Q: A methionine juts from a helix of the target, an archaeal CBS domain-containing protein, into the face of a 63-residue minibinder.

The target sequence is: MIVKDIMHTVTKISSNLSISKVAEIMDEKSIGSVLIEEDNEVIGIATERDILRKVVARGSNPDELKIRRIMTPDIITIDLNEDAVEAGRIMEQNKIRRIVVTENGKIVGIVTANSIAKNLKYVMARDTSKYVRPEY

The starting binder is: MTNVDMVKILLGAARRQPKNKEIFSYARLYKGIIRLAPMDDPDEKEYNEIAKLLEEILEIGSQ

A model of the two together, with the target as the first chain:
């Protein structure tokens, strides 16, 4: 199973949007993360958890703050043809739940720890096939 | 075949090959991935069962 098989589409938004507007977009689209764009370049990622922890929990006003203020600027990427196990390894090593997916350096999607966990039997199949032919 | 069934197969392999370090390397990785999954996911019960099975595998490897 490769990353392409379990990746999701990604929503890109302007770095100049207020946190309130970004939360509204997340709600309308039923999505938990967005990529932050500035000058046609992705410069970071923001999640519902970022809004919860960095805005709501701190009592900040989401109308008065721009999303760039709370985004994570370091984007970790993986190629869409990589094994899904390798995405899981990167997530575990870096303690992150999401990785940006690229094709020839271009961002095409996102893969999540939840997507790997839901498909664990397929992710495991290559690693375990030599041990586990059932005797039925 | 379910996700749980696949992990049970790996547990069986760990019991048959308790010196095969590759099995325990897989188990450690898969446990780390399951721990990253959201706590309020509808599949939480399944993830908890998988985590328990992976811990059993790792216990074999620690002996």
């Amino acid at each position: 199973m490769i990353v392409k098989d379990i990746m999701h589409t990604v929503t890109k938004i302007s770095s100049n949007l207020s946190i309130s507007k970004v939360a509204e977009i997340m709600d309308e689209k039923s999505i938990g993360s967005v990529l932050i764009e500035e000058d046609n370049e992705v410069i970071g990622i923001a999640t519902e958890r970022d809004i919860l922890r960095k805005v709501v929990a701190r009592g900040s006003n989401p109308d008065e703050l721009k999303i760039r203020r709370i985004m994570t600027p370091d984007i970790i990427t993986i190629d869409l043809n990589e094994d899904a196990v390798e995405a899981g390894r990167i997530m575990e090593q870096n303690k992150i739940r999401r990785i940006v997916v690229t094709e020839n350096g271009k961002i095409v999607g996102i893969v999540t720890a939840n997507s790997i966990a839901k498909n664990l039997k397929y992710v495991m199949a290559r690693d375990t096939s030599k041990y586990v032919r059932p005797e039925y | 075949m379910t996700n749980v069934d696949m992990v049970k197969i790996l547990l069986g392999a760990a019991r048959r090959q308790p010196k095969n370090k590759e099995i325990f390397s897989y188990a450690r990785l898969y446990k780390g991935i399951i721990r990253l999954a959201p706590m309020d996911d509808p599949d939480e019960k399944e993830y908890n069962e998988i985590a328990k099975l992976l811990e059993e595998i790792l216990e074999i490897g620690s002996q």

How do they meet?

A: That methionine is target M124, surrounded by M6, V7 and L10 of the binder's first helix and Y30 of its second. The second helix spans the site from target Y131 to R97, and the third meets target N114, A117 and L120. All structures and outcomes here come from a structural model, so they are plausible predictions that no measurement has verified.

Q: Each trial mutates the best design so far, the parent. What do N3→M and I23→Y do to the starting binder?

A: They are predicted to weaken binding. Binder N3, in the first helix, hydrogen-bonds to the backbone of target A117, K118, L120 and K121. Methionine adds contact with target M124 but cannot make those bonds, a likely cost. In the second helix, residue 23 meets target Y131 either way, though its share of the loss is unknown.

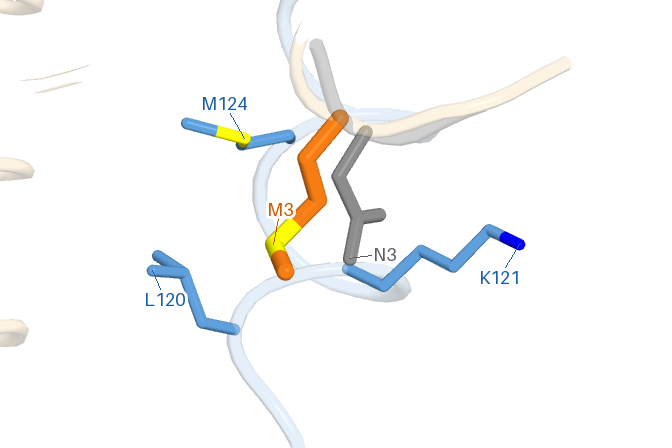
N3→M near target L120, K121 and M124, with the old binder laid onto the new pose, the old side chain gray, the new one orange and target residues blue. Throughout, dashed lines are the polar contacts of just the one model drawn; the description keeps to bonds found in a majority of the models.

Q: What about Y47→L, in the third helix?

A: Predicted affinity decreases. The tyrosine hydrogen-bonds to target N114 and rests against A117, whereas leucine loses the bond and only grazes A117. It seems too short to cover this patch.

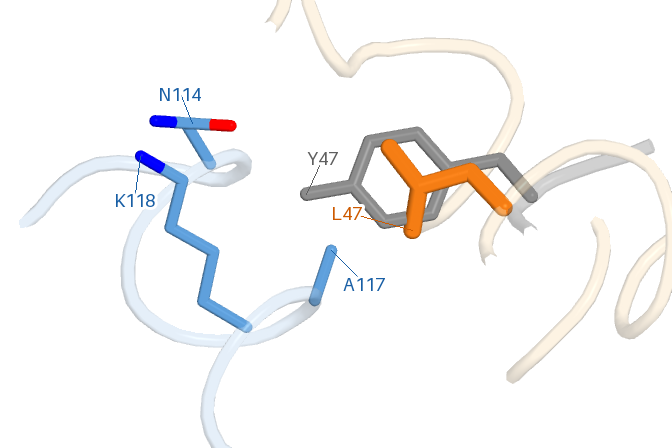
Y47→L beside target N114, A117 and K118.

Q: And Y47→F together with E22→D?

A: The pair comes out ahead in the prediction and becomes the parent. Phenylalanine also gives up the bond to target N114, but lies against both A117 and K118, suggesting that the ring matters more than the hydroxyl. In the second helix, the shorter D22 loses a salt bridge to target K130 and a hydrogen bond to Y131. Neither mutation can be credited alone.

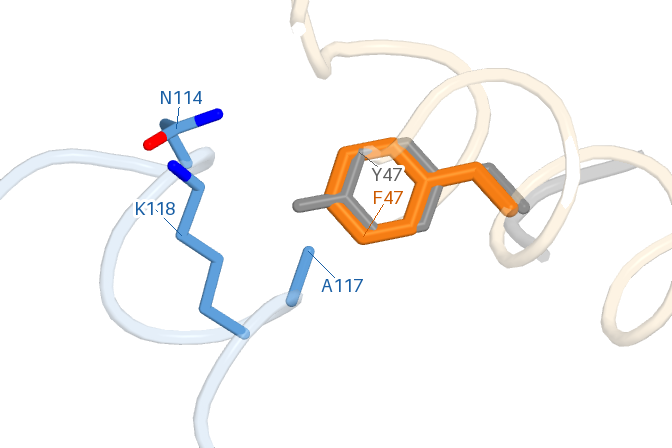
Y47→F beside target N114, A117 and K118.

Q: What happens with N3→Y, V7→F, I9→F and L10→Y in the first helix?

A: The modelled interface deteriorates sharply, and the binder has no reliable placement. In the parent, N3 bonds to the target backbone, while V7, I9 and L10 between them cover target M124, Y131 and V132. Four aromatic rings may be too bulky for that fit.

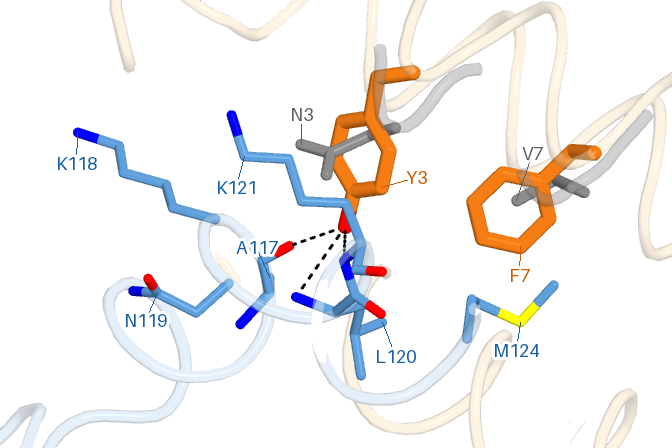
N3→Y and V7→F near target A117, L120, K121 and M124.

Q: How do L29→W and I33→W fare in the second helix?

A: This variant is far less likely to bind, by the model. Binder L29 normally leans on target R89, and I33 on G88 and I116. Glycine lets a neighboring helix approach closely, and tryptophans could wedge the two apart, but the new pose is too uncertain to show it.

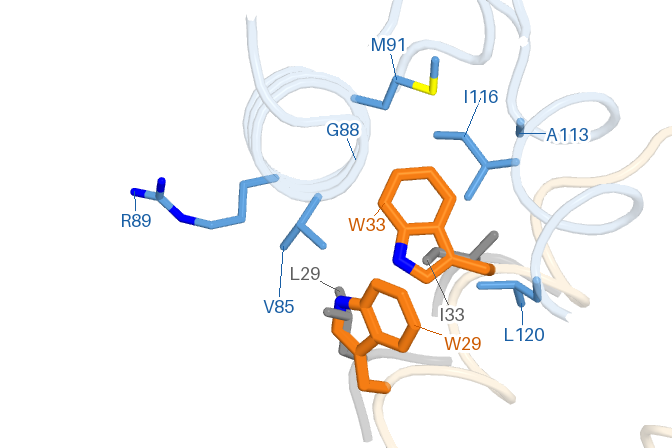
I33→W and L29→W near target G88, R89 and I116.

Q: What of G32→V and P38→L, in the same helix?

A: Predicted affinity decreases steeply, with no trustworthy pose. In the parent, G32 just brushes target E92 and P38 sits against N114. Larger side chains might crowd these spots or reshape the end of the helix.

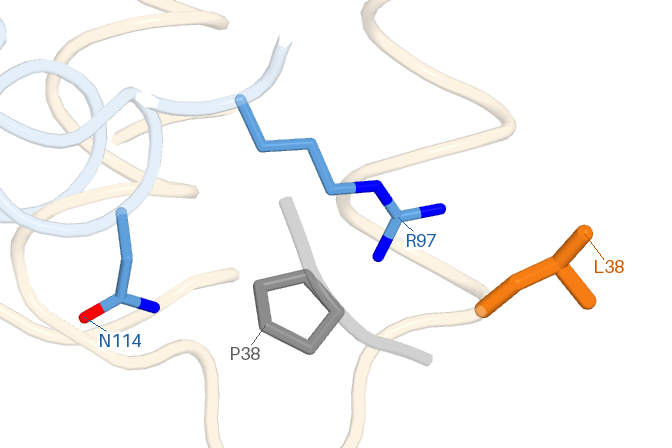
P38→L near target R97 and N114, with the variant laid onto the earlier design's pose.

Q: Suppose the mutations are M1→I, L29→F, I33→V and D43→R?

A: That design comes out far behind in the prediction, and its docking is unresolved. The parent's loop residue D43 pairs with target K118, so arginine would replace attraction with repulsion. The second-helix mutations could also disturb the fit at target G88, R89 and I116. Binder M1 bonds to target K121 through its backbone, which isoleucine could in principle preserve.

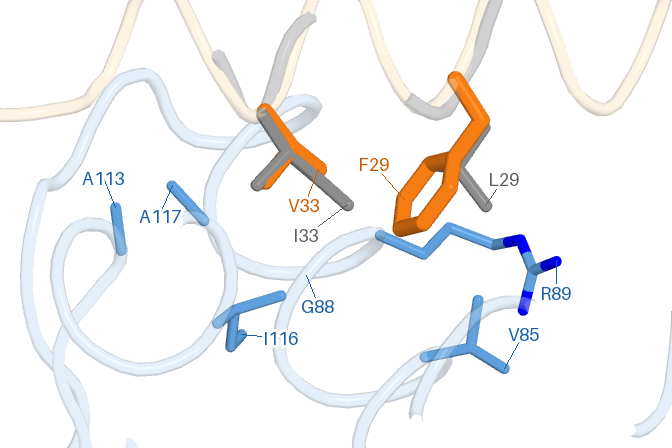
I33→V and L29→F near target G88, R89 and I116, with the variant laid onto the earlier design's pose.

Q: What follows from N48→Q and L53→I?

A: The prediction is essentially unchanged, and the parent stays. Neither third-helix position has a lasting contact with the target, before or after these conservative swaps.

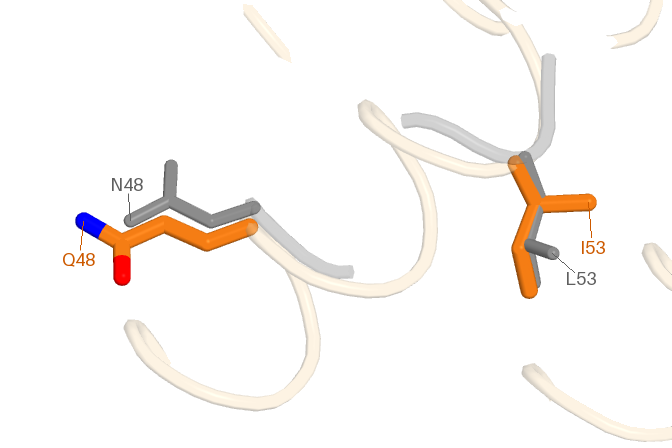
N48→Q and L53→I, with no target residue close enough to draw.

Q: And V7→M by itself?

A: It is predicted to weaken binding. Valine touches target M124, and methionine reaches L120 as well, so the contacts do not explain the loss. Touching more of the target need not mean fitting it better.

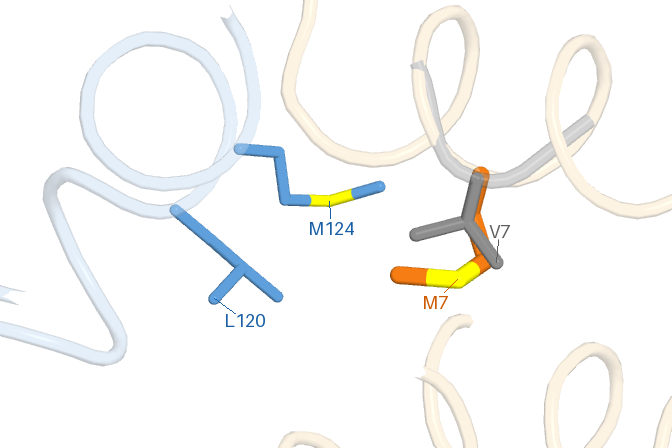
V7→M beside target L120 and M124.

Q: How about M6→S, Q17→N, L36→A and D41→T?

A: Predicted affinity stays about level, so the parent is kept. Binder S6 still meets target K121 and M124, while residue 17 loses a faint touch on Y131. At the far end of the second helix, A36 gives up contact with target M91 and a backbone hydrogen bond to R97. In the following loop, T41 loses the hydrogen bond to target N114 and the salt bridge to K118. These contacts appear dispensable, at least in this combination.

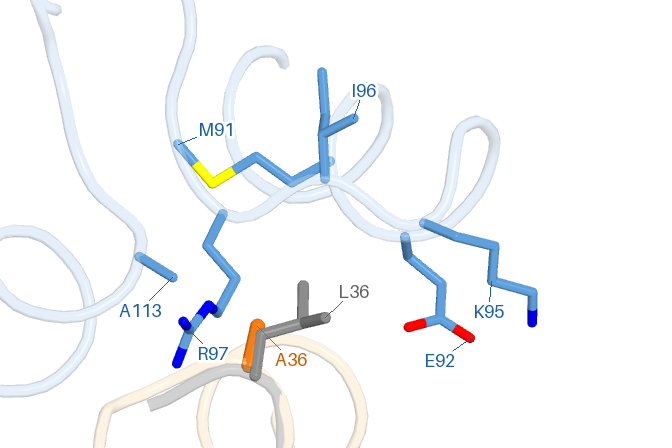
L36→A near target M91, R97 and A113.

Q: What does the model make of I23→K, A37→D, D41→S and F47→L?

A: The modelled interface deteriorates badly, leaving no dependable pose. Binder I23 lies against target Y131 and A37 skims A117, so the mutations put charges beside largely nonpolar surfaces. The loop also loses its D41 carboxylate, and position 47 its ring over target A117 and K118. Any of these could contribute.

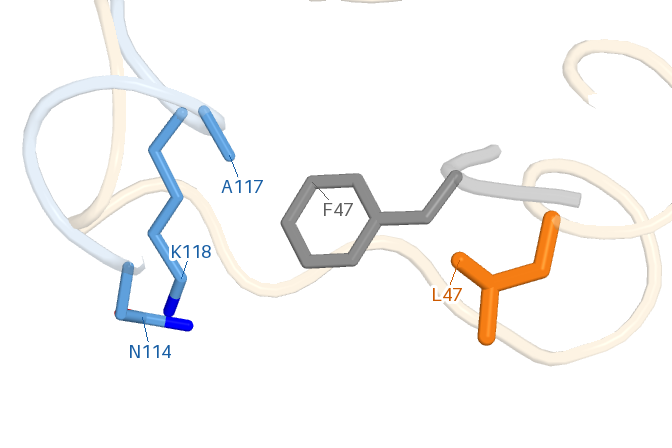
F47→L near target N114, A117 and K118, with the variant laid onto the earlier design's pose.

Q: And of Y30→R with A37→G?

A: Binding becomes much less likely, by the model, and the binder's position is uncertain. The parent's Y30 contacts target L120, M124 and D127, hydrogen-bonding to the last. Arginine might pair with that aspartate, but would bring charge into a hydrophobic patch. Glycine at 37 removes the methyl group near target A117 and may loosen the helix.

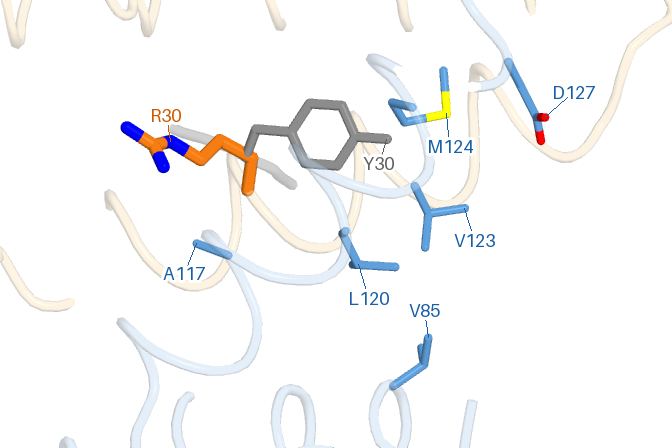
Y30→R among target L120, V123, M124 and D127.

Q: Where do P38→Q and D41→H leave the design?

A: Far behind in the prediction, without a settled pose. Both original residues meet target N114, and D41 also pairs with K118. Since an earlier trial tolerates threonine at 41, losing the proline or adding histidine's bulk seems a likelier cause than losing the charge.

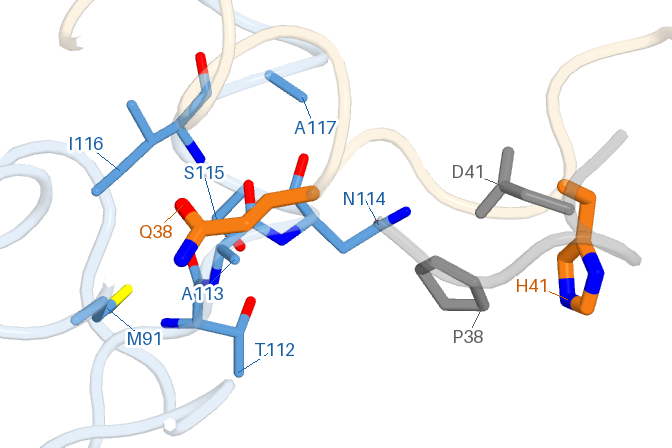
D41→H and P38→Q near target A113, N114 and A117, with the variant laid onto the earlier design's pose.

Q: What does Y30→L do alone?

A: Predicted affinity increases, and this becomes the parent. Leucine keeps contact with target M124 while giving up L120 and D127, hydrogen bond included. Nearby, binder Y26 now reaches M124. Contacts with target Y131 also shift: binder Q17 bonds to its backbone and D22 rests against it, while R16 and N20 lose their bonds. A smaller side chain that remains nonpolar may let the helices settle better around M124.

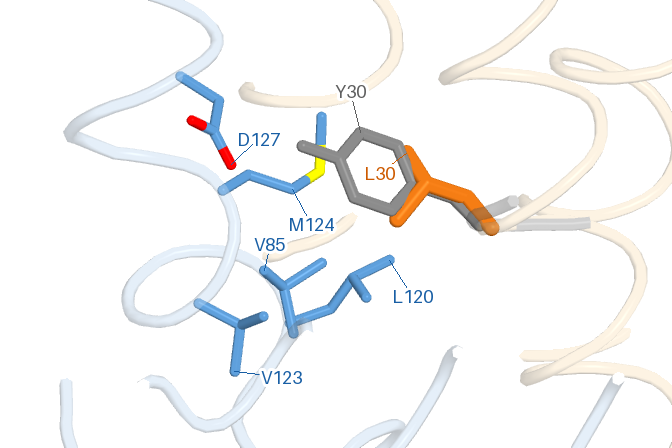
Y30→L among target L120, V123, M124 and D127.

Q: On that parent, what comes of M1→Q, N20→V, I33→Q and D41→S?

A: They are predicted to weaken binding greatly, and no clear pose emerges. Glutamine at 33 puts a polar amide where isoleucine fits against target G88 and I116, a plausible culprit. But binder M1 bonds to target K121, N20 grazes Y131, and D41 engages N114 and K118, so the blame cannot be assigned.

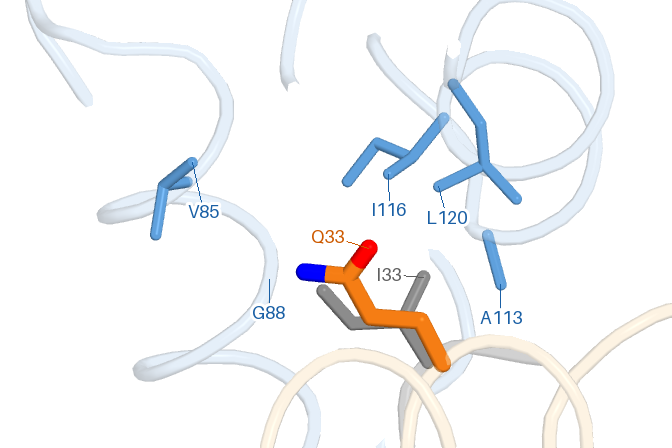
I33→Q near target G88, I116 and L120.

Q: What about V7→W and D41→K?

A: Predicted affinity decreases greatly, and the model cannot place the binder reliably. Tryptophan may overfill valine's space beside target M124, in keeping with the losses in trials carrying methionine or phenylalanine there. Lysine at 41 would also face target K118 with a like charge.

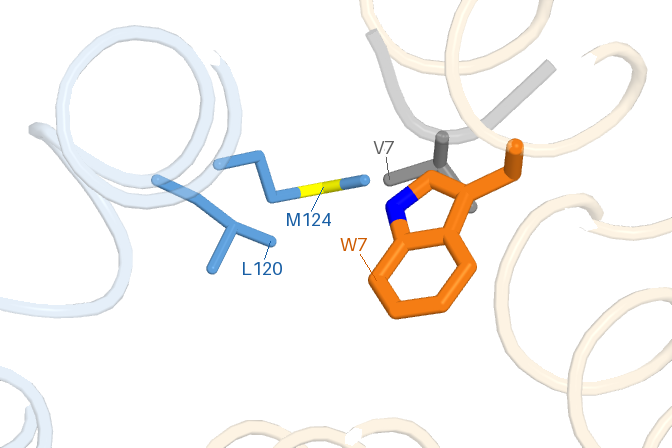
V7→W beside target L120 and M124.

Q: And D22→E with K31→Y?

A: The two designs are roughly tied in the prediction, and the parent stands. Either acid at 22 lies against target Y131, and position 31, also in the second helix, makes no persistent target contact. This hints that F47 matters more than D22 in their earlier joint gain, though the background now differs.

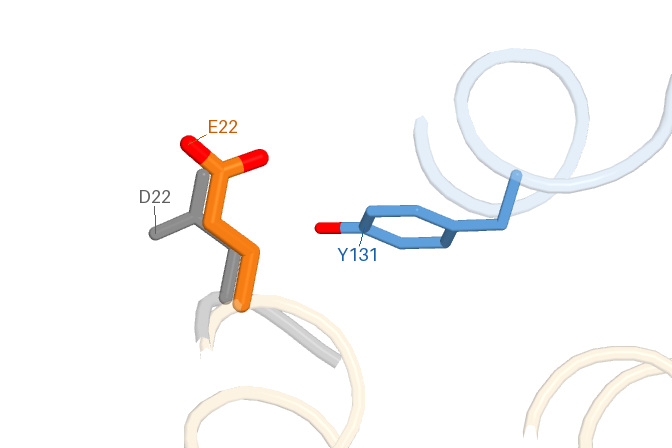
D22→E beside target Y131.

Q: How do L11→K, K31→Y, M39→E and E44→N turn out?

A: The modelled interface improves, and all four are carried forward. In the loop after the second helix, M39 has no stable target contact, whereas E39 lies along target R97 and forms a salt bridge with R98. Binder A37 gains a backbone hydrogen bond to target N114, as L36 loses contact with A113 and P38 with N114. An acid beside two arginines is an attractive explanation, since positions 11, 31 and 44 stay off the interface, but no trial isolates it.

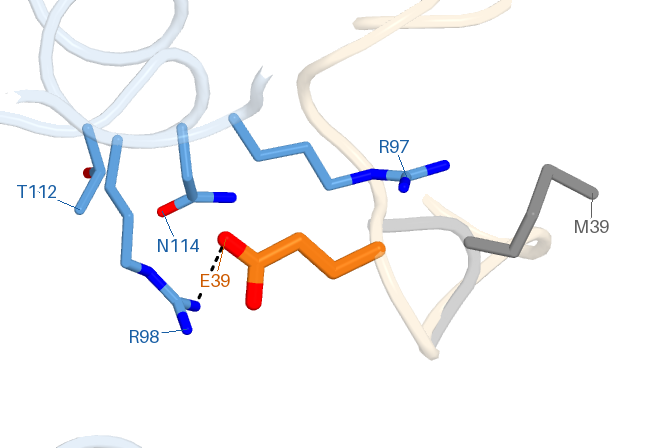
M39→E near target R97, R98, T112 and N114, with the old binder laid onto the new pose.

Q: Which design is best overall?

A: The one carrying L11→K, E22→D, Y30→L, K31→Y, M39→E, E44→N and Y47→F. It comes out far ahead of the start in the prediction, with a confidently modelled interface.

Its sequence is: MTNVDMVKILKGAARRQPKNKDIFSYARLLYGIIRLAPEDDPDNKEFNEIAKLLEEILEIGSQ

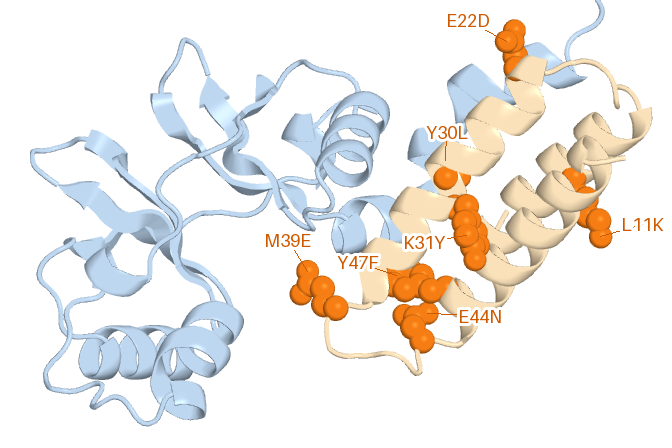
The whole final complex, with the target pale blue, the binder pale orange and side chains that differ from the start as orange spheres.

Q: What does this target want from a binder?

A: The predictions favor a nonpolar face of moderately sized side chains. Binder M6, V7, L10, Y26 and L30 surround target M124, with valine preferred to methionine at 7 and leucine to tyrosine at 30. Binder L29 and I33 cover target R89, G88 and I116, while A13 and I23 meet Y131. At 47, an aromatic ring over target A117 is favored, and its hydroxyl appears unnecessary.

Around that face, the predictions favor matched polar groups: asparagine at 3 to bond with the target backbone, and probably glutamate at 39 for target R97 and R98. They disfavor shrinking 47 to leucine. On the less certain evidence of combined mutations, they also argue against bulky rings at 7, 29 and 33, charged or polar replacements at 23, 30, 33 and 37, replacing P38, and positive charges at 41 or 43 opposite target K118.